# Tuning an antibody Fv against a FeoA-like protein

An arginine on one strand of the target, a ferrous iron transporter FeoA-like domain-containing protein from Bacillota, lay within reach of both chains of an antibody Fv. None of the binders described here was made or assayed; their structures and binding effects are all predictions.

Target sequence: MPKKLTEIPVECPCFVQEVRGEGYLRLFDLGFFRDSRVLPLYECAGGGTRVYRVKDTLIALRDADAARIFVEEGM

Starting Fv: VH: QVQLVQSGAEVKKPGASVKVSCKAFGYTFTGSFIHWVRQAPGQGLEWVGWIGLRSGRTNYAQKFQGRVTMTRDTSISTAYMELSRLRSDDTAVYYCARQDTLTDYLDIWGQGTMVTVSS VL: DIQMTQSPSSVSASVGDRVTIACRASESVGDDVNWYQQRPGKAPQLLIYAASSLQSGVPSRFSGSGSGTDFTLTINSLQPEDFATYYCQQSYRKHLTFGGGTKLEIK

In silico complex, binder last:
Amino acid sequence: MPKKLTEIPVECPCFVQEVRGEGYLRLFDLGFFRDSRVLPLYECAGGGTRVYRVKDTLIALRDADAARIFVEEGM
Amino acid sequence: QVQLVQSGAEVKKPGASVKVSCKAFGYTFTGSFIHWVRQAPGQGLEWVGWIGLRSGRTNYAQKFQGRVTMTRDTSISTAYMELSRLRSDDTAVYYCARQDTLTDYLDIWGQGTMVTVSS
Amino acid sequence: DIQMTQSPSSVSASVGDRVTIACRASESVGDDVNWYQQRPGKAPQLLIYAASSLQSGVPSRFSGSGSGTDFTLTINSLQPEDFATYYCQQSYRKHLTFGGGTKLEIK
Repeated sequence: MPKKLTEIPVECPCFVQEVRGEGYLRLFDLGFFRDSRVLPLYECAGGGTRVYRVKDTLIALRDADAARIFVEEGM
Repeated sequence: QVQLVQSGAEVKKPGASVKVSCKAFGYTFTGSFIHWVRQAPGQGLEWVGWIGLRSGRTNYAQKFQGRVTMTRDTSISTAYMELSRLRSDDTAVYYCARQDTLTDYLDIWGQGTMVTVSS
Repeated sequence: DIQMTQSPSSVSASVGDRVTIACRASESVGDDVNWYQQRPGKAPQLLIYAASSLQSGVPSRFSGSGSGTDFTLTINSLQPEDFATYYCQQSYRKHLTFGGGTKLEIK
């Protein structure tokens, strides 16, 4: 069963399955498209935002945006 | 200078446990993973597992699941690998190696720790 | 786990020769293949990452190529210090795997 990206622990790699909801094209432009490998790195100060490695770039996402990204863990 | 320095050689009896340390110098410890890789005499490299140094999360090769424990102490920039219920075919040099979280390769290796298991 | 099959297991060559070492993954790994050199009695050292990128300080006579399942390491104009064992390794999955190694002996 796919999980939300927000459910993936830091330092646990995963692969994007799909992105749901309005504004998904912005997330695609940031690199969150099917089969992208994603690594959650750490939570930003103040909470509610985490930094992810997507290929060779770092992307900060608010939890609301990351919750629309569905991933497969364990890959 | 960036380096990993490992604890010294160990000689153990079958059934015992061994704990090897790996101390990091010259970089931000928690911005990396530490992998453990072993090499039996005359043989190739065998991946044992990794530990994420920020979270302490581990992943072990199936062969070692249940016998290996990887830990770290961030206050002294040191990672550990403990292997239990040793047998003669665990005789090997055990390396620690760094993966920076922004990379997918092992760029810095420790000098290796020889573990000899003999009756 | 992804199996990495390396060939040949050993090769003898002369200084100045061109040597090619092959590595095949049991499933596609994109370009997530690294190459390591291990001199006798020493820890491995990274040579090439991401299939074809040279690590800092590595001589330009080393090159890597490939993507998907088939990868090669090439040493142009072999030098005496290149006597070592070479390993490929995939980083595509969280459980890393190494090839079996290729021992390069200088005639």

Binder residues carry H: (heavy) or L: (light) and are numbered sequentially along each chain; target residues have no prefix. The arginine, R37, formed salt bridges with H:D104 and L:D32. CDR-H3 also met R53, CDR-H2 gathered around E11, and CDR-L3 lay against F15 and the C-terminal tail. Each variant was built on and compared with the reference, the best design up to that point.

## Variant 1: L:K94W

In CDR-L3, L:K94 rested against G74. Its swap to tryptophan was predicted to bind more tightly and became the reference. The indole lay against P13, L39 and M75, suggesting that a broad ring suited this nonpolar patch better than a slender, charged side chain.

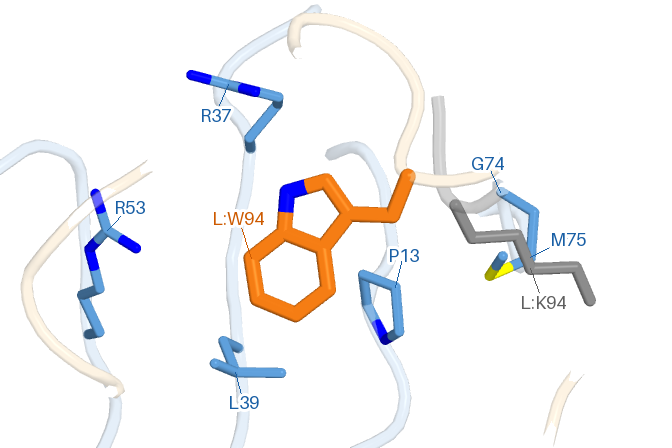
L:K94W near P13, L39, G74 and M75, with the old side chain gray, the new one orange and target residues blue. Only one of the repeated predictions is pictured each time, with dashes for its possible hydrogen bonds; the text follows the consensus of the predictions, so the two can differ.

## Variant 2: H:R54G and H:T103I

H:R54 leaned on Y42 and made a backbone hydrogen bond to E11, while H:T103 made one to R53. The variant ranked lower. Both bonds survived, but the Y42 contact vanished, as did the bond from H:L53 to E11. Glycine may have loosened CDR-H2, although neither swap was tried alone.

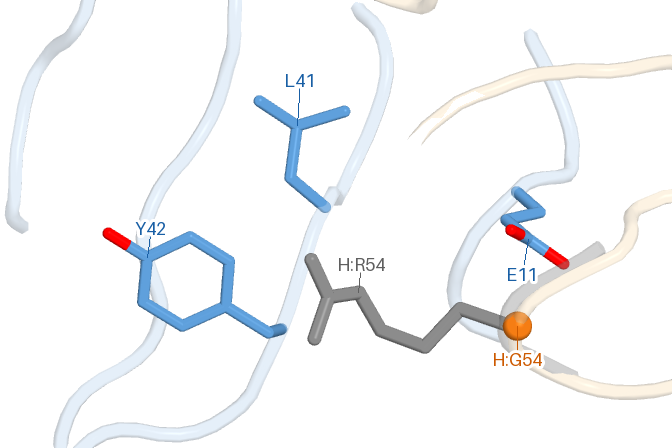
H:R54G beside E11, L41 and Y42.

## Variant 3: H:R54G and H:T101L

The same glycine swap beside Y42 was paired with a change at H:T101, which touched L41 and bonded to R53 through its backbone. This pair came out behind in the prediction. Leucine kept those contacts and reached E11, apparently too little to offset the same losses in CDR-H2.

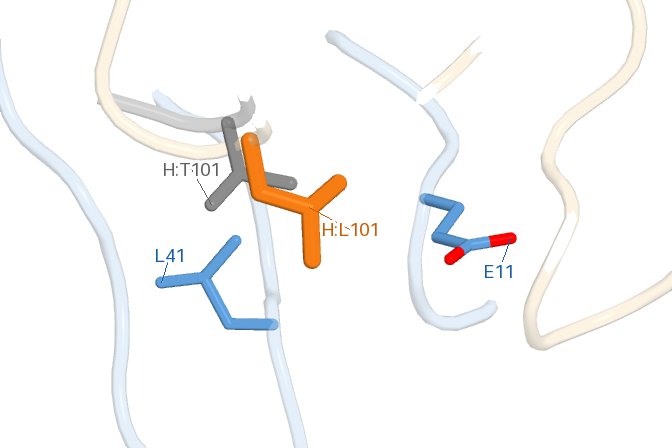
H:T101L with E11 and L41.

## Variant 4: H:S55H and H:Q99P

H:S55 hydrogen-bonded to E11 through both side chain and backbone; H:Q99 only grazed R53. The variant was far inferior by the score. Histidine lay against V10, E11 and Y42 but gave up the side-chain bond. Proline made no lasting contact, and nearby H:T101 let go of L41 and R53. The missing hydroxyl, a distorted CDR-H3 or both could have been responsible.

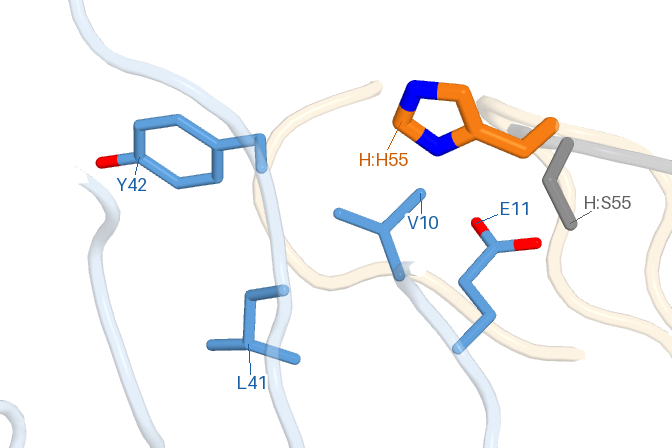
H:S55H among V10, E11, L41 and Y42.

## Variant 5: H:R57K and H:T101L

H:R57 lay over P9 and C12, and H:T101 met L41 and R53. Swapping both was computed to be unfavorable. Lysine and leucine retained the same partners, so the contacts did not explain the decline.

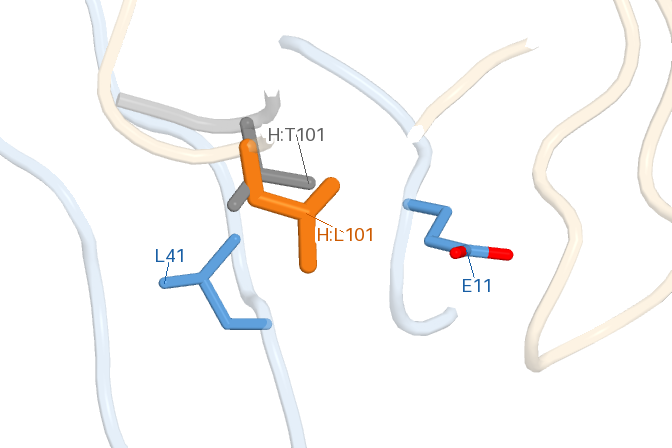
H:T101L next to E11 and L41.

## Variant 6: H:R57Y

Here only the arginine over P9 and C12 was replaced. The variant ranked about level with the reference and was not kept. Tyrosine covered the same residues, which suggested that this position supplied packing surface and did not need a positive charge.

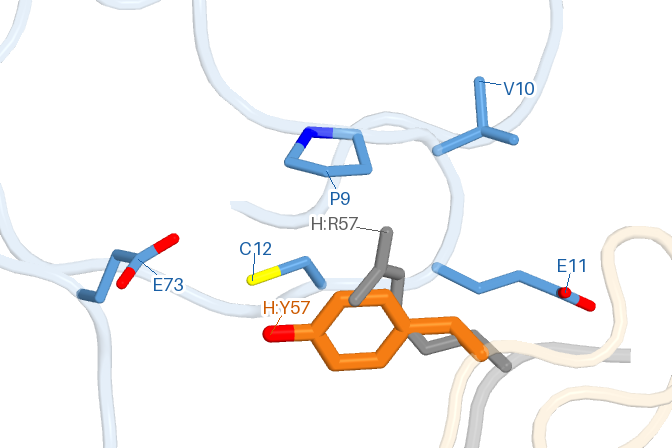
H:R57Y alongside P9, V10, E11 and C12.

## Variant 7: H:R54Y

H:R54, in contact with E11 and Y42, became tyrosine. Predicted binding was essentially unchanged, and the reference stood. The new residue preserved the backbone bond and the Y42 contact while adding packing against V10 and E11. A side chain large enough to reach Y42 may have been sufficient, with extra contact bringing no evident return.

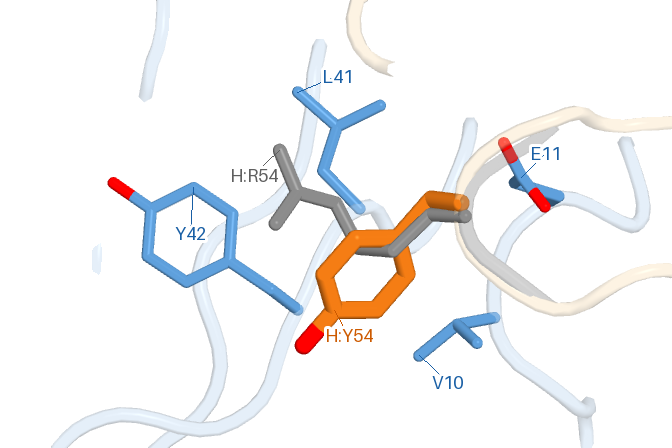
H:R54Y near V10, E11 and Y42.

## Variant 8: H:L53A and H:T101L

H:L53 made a backbone hydrogen bond to E11, and H:T101 touched L41 and R53. The variant was predicted to bind more weakly. H:L101 kept its partners, but alanine scarcely reached E11, and the backbone bonds from H:R54 and H:S55 disappeared too. The H:L53 side chain may have braced that loop. However, every variant containing H:T101L fell behind, so that swap could have shared the blame.

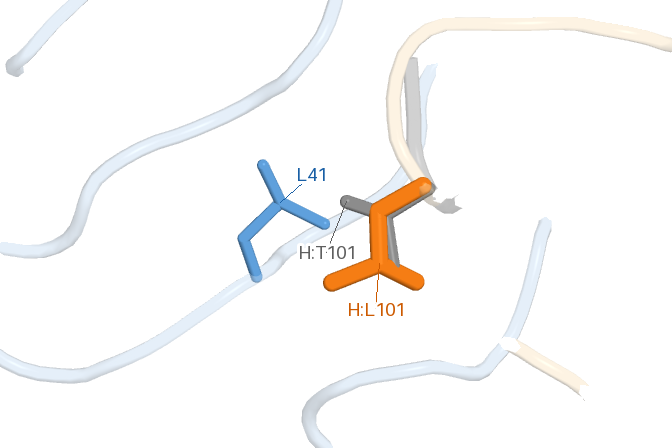
H:T101L beside L41.

## Variant 9: H:D104Y

In CDR-H3, H:D104 formed salt bridges with R37 and R53. With tyrosine in its place, the design ranked far lower. The ring lay against both arginines and the residue hydrogen-bonded to the backbone of K55, but the salt bridges were gone. Neutral packing apparently could not replace a negative charge between positive side chains.

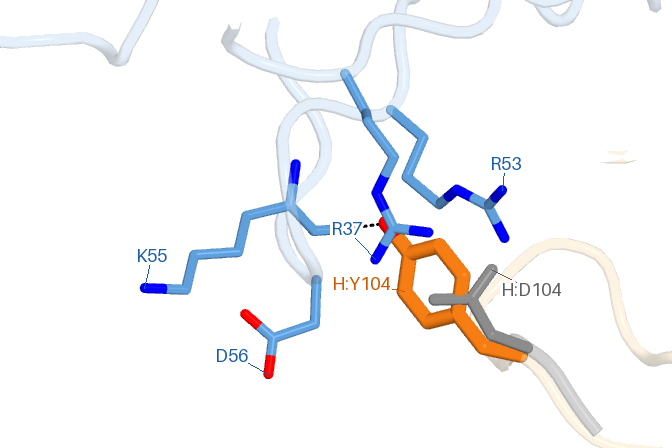
H:D104Y among R37, R53, K55 and D56.

## Variant 10: H:T103R and L:H95T

H:T103 bonded to R53 through its backbone, and L:H95 rested on M75. The pair came out about even in the prediction and was not adopted. Arginine kept the bond, as might be expected for a main-chain interaction, while threonine only brushed M75. The swaps may have been individually mild or may have cancelled out.

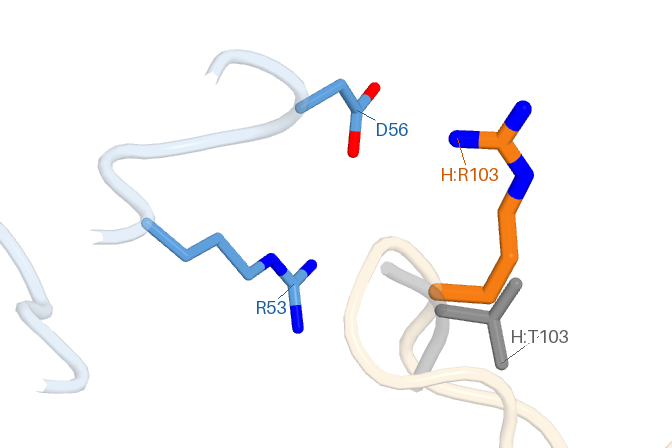
H:T103R with R53 and D56.

## Variant 11: H:F33K and H:R57Y

H:F33 in CDR-H1 sat against E11 and L39, and H:R57 against P9 and C12. The combination was computed to be strongly unfavorable. Tyrosine kept its partners; lysine bonded to the E11 backbone but left L39. Because H:R57Y alone had been neutral, H:F33K was the likely cause, perhaps because it put a charge where a ring had covered nonpolar surface.

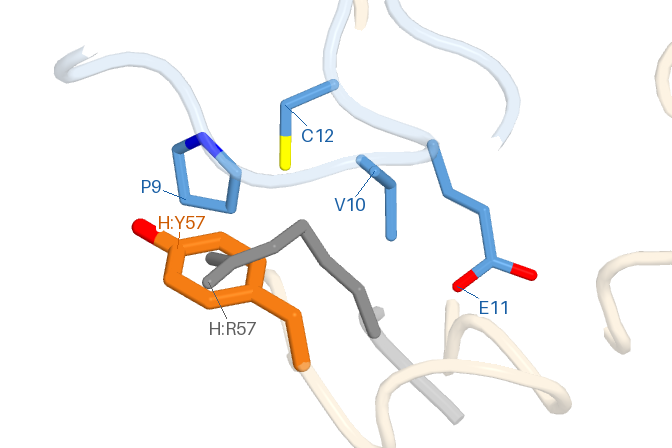
H:R57Y near P9, V10, E11 and C12.

## Variant 12: H:G56I and H:R57I

H:G56 had only a glancing contact with E11, while H:R57 covered P9 and C12. The double isoleucine variant was inferior by the score. Local contacts hardly changed, though H:T101 lost L41 and L:Y92 lost its packing against R37. Glycine allows backbone angles that branched residues resist, so loop strain was one possible explanation.

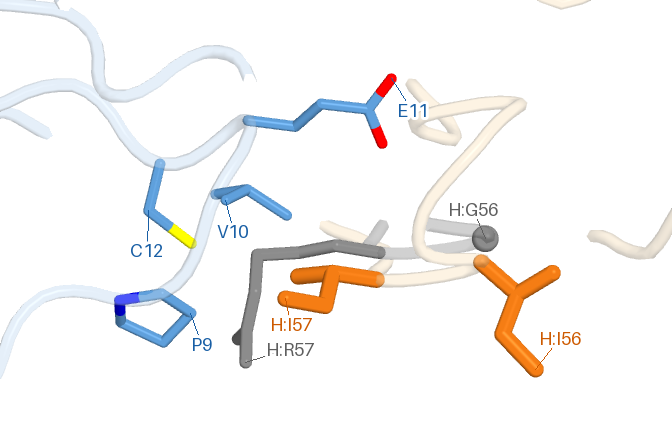
H:G56I and H:R57I beside P9, V10, E11 and C12.

## Variant 13: H:D104G and L:R93Y

H:D104 bridged R37 and R53, and L:R93 lay against F15 and M75. The variant ranked lower. Glycine had no stable contact, and the backbone bonds from CDR-H3 to R53 rearranged; tyrosine touched G74 and M75 but left F15. Losing the carboxylate probably contributed, as in variant 9.

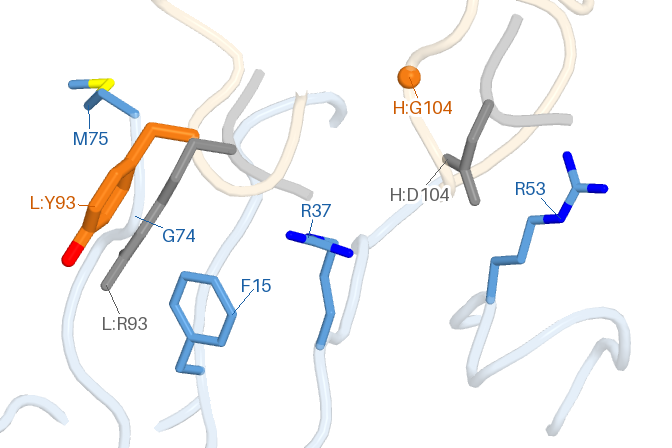
L:R93Y and H:D104G with F15, R37, R53, G74 and M75.

## Variant 14: H:D104E and L:W94F

These conservative swaps altered the aspartate paired with R37 and R53 and the tryptophan on P13, L39 and M75. Together they came out behind in the prediction. Glutamate maintained the salt bridges, whereas phenylalanine no longer reached L39. The smaller ring was a plausible cause, although the longer acid might also have fitted less well.

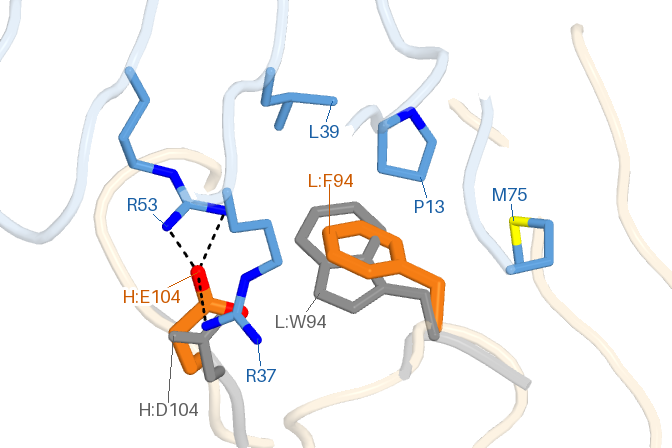
L:W94F and H:D104E with P13, R37, L39, R53 and M75.

## Variant 15: H:R57I and L:S91Q

H:R57 covered P9 and C12, and L:S91 made a backbone hydrogen bond to R37. The variant was superior by the score, and both swaps joined L:K94W in the reference. Isoleucine touched C12, and glutamine kept the R37 bond. Nearby, L:R93 gained a salt bridge with E72 and a hydrogen bond to the E73 backbone, while L:W94 paired its backbone with that of G74. CDR-L3 may have settled more closely against the tail, but neither swap could be credited alone.

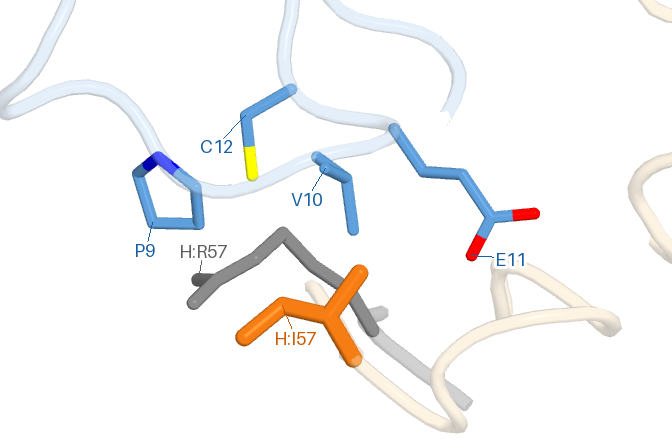
H:R57I next to P9, V10, E11 and C12.

## Variant 16: H:G31K and L:H95N

H:G31 in CDR-H1 had no persistent target contact, and L:H95 rested on M75. The pair was predicted to bind more tightly and became the reference. Asparagine stayed against M75 and bonded to its backbone through both main chain and side chain, although H:L102 lost its bond to R53. The new bonds offered the likeliest explanation; lysine made no steady contact, but an indirect contribution remained possible.

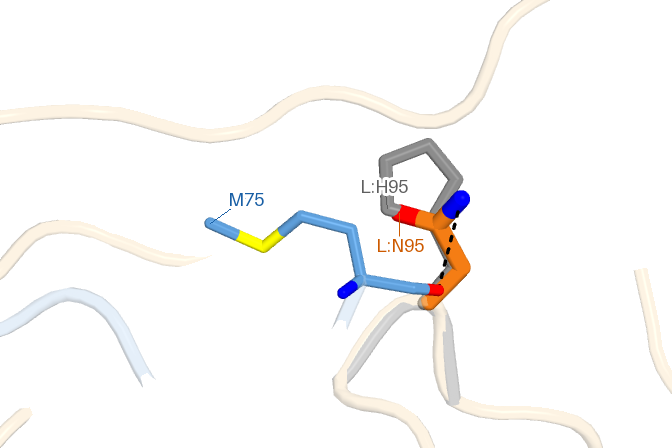
L:H95N beside M75.

## Variant 17: L:Y92W and L:W94E

L:Y92 leaned on F15 and bonded to R37 through its backbone; L:W94 covered P13 and L39 and bonded to G74. This variant came out far behind in the prediction. L:W92 kept the R37 bond but lost F15, L:E94 retained only P13, and L:R93 released E72 and E73. An acid on the nonpolar patch was probably costly, and the larger ring at L:92 may have added to the disruption.

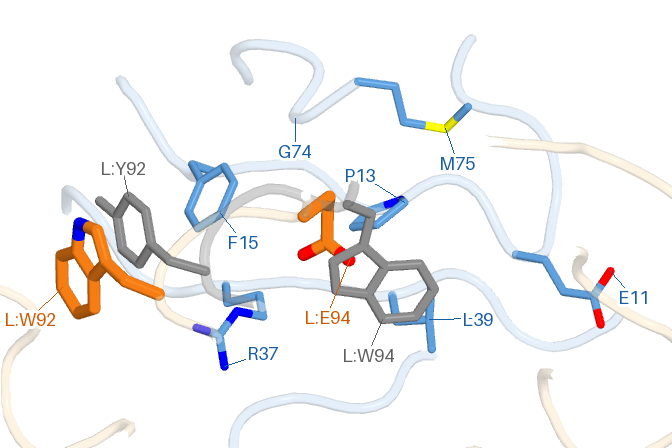
L:W94E and L:Y92W among P13, F15, R37, L39 and G74.

## The resulting design

The best design was variant 16, which carried H:G31K, H:R57I, L:S91Q, L:K94W and L:H95N. It ranked far higher than the starting Fv, and its interface was modelled with confidence.

Final Fv: VH: QVQLVQSGAEVKKPGASVKVSCKAFGYTFTKSFIHWVRQAPGQGLEWVGWIGLRSGITNYAQKFQGRVTMTRDTSISTAYMELSRLRSDDTAVYYCARQDTLTDYLDIWGQGTMVTVSS VL: DIQMTQSPSSVSASVGDRVTIACRASESVGDDVNWYQQRPGKAPQLLIYAASSLQSGVPSRFSGSGSGTDFTLTINSLQPEDFATYYCQQQYRWNLTFGGGTKLEIK

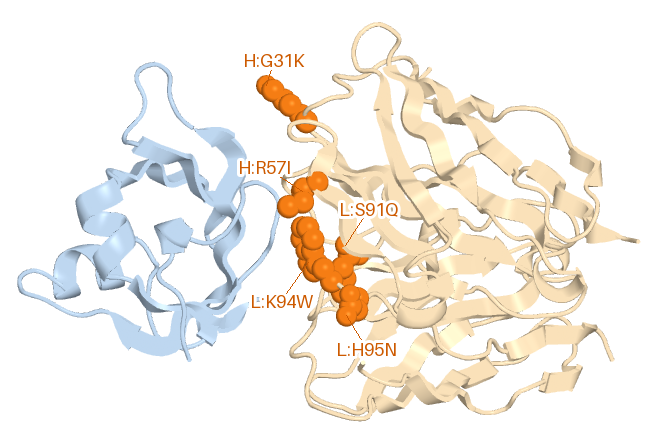
The final complex, with the target pale blue, the binder pale orange and side chains that differ from the start as orange spheres.

## What this target wants from a binder

At the target's arginines, the predictions favored negative charge: aspartate at H:104 between R37 and R53, with L:D32 also pairing with R37. Around P13 and L39 they favored aromatic cover, from tryptophan at L:94 and probably phenylalanine at H:33. Single swaps made the evidence clearest at H:104 and L:94.

Along the target's tail, the preferred design offered polar partners, L:R93 for E72 and E73 and L:N95 for the M75 backbone, while L:Y92 covered F15. At E11 it retained the backbone bonds of H:53 to H:55 and the hydroxyl of H:S55. There was more latitude at H:54, where arginine or tyrosine reached Y42, and at H:57, where arginine, tyrosine or isoleucine could lie over P9 and C12.

The predictions argued against removing the H:104 charge and, less directly, against charged residues on the L39 patch or a smaller ring at L:94. Paired swaps also counselled caution with leucine at H:101 and with changes likely to reshape a loop, such as adding proline, adding or removing glycine, or trimming H:L53.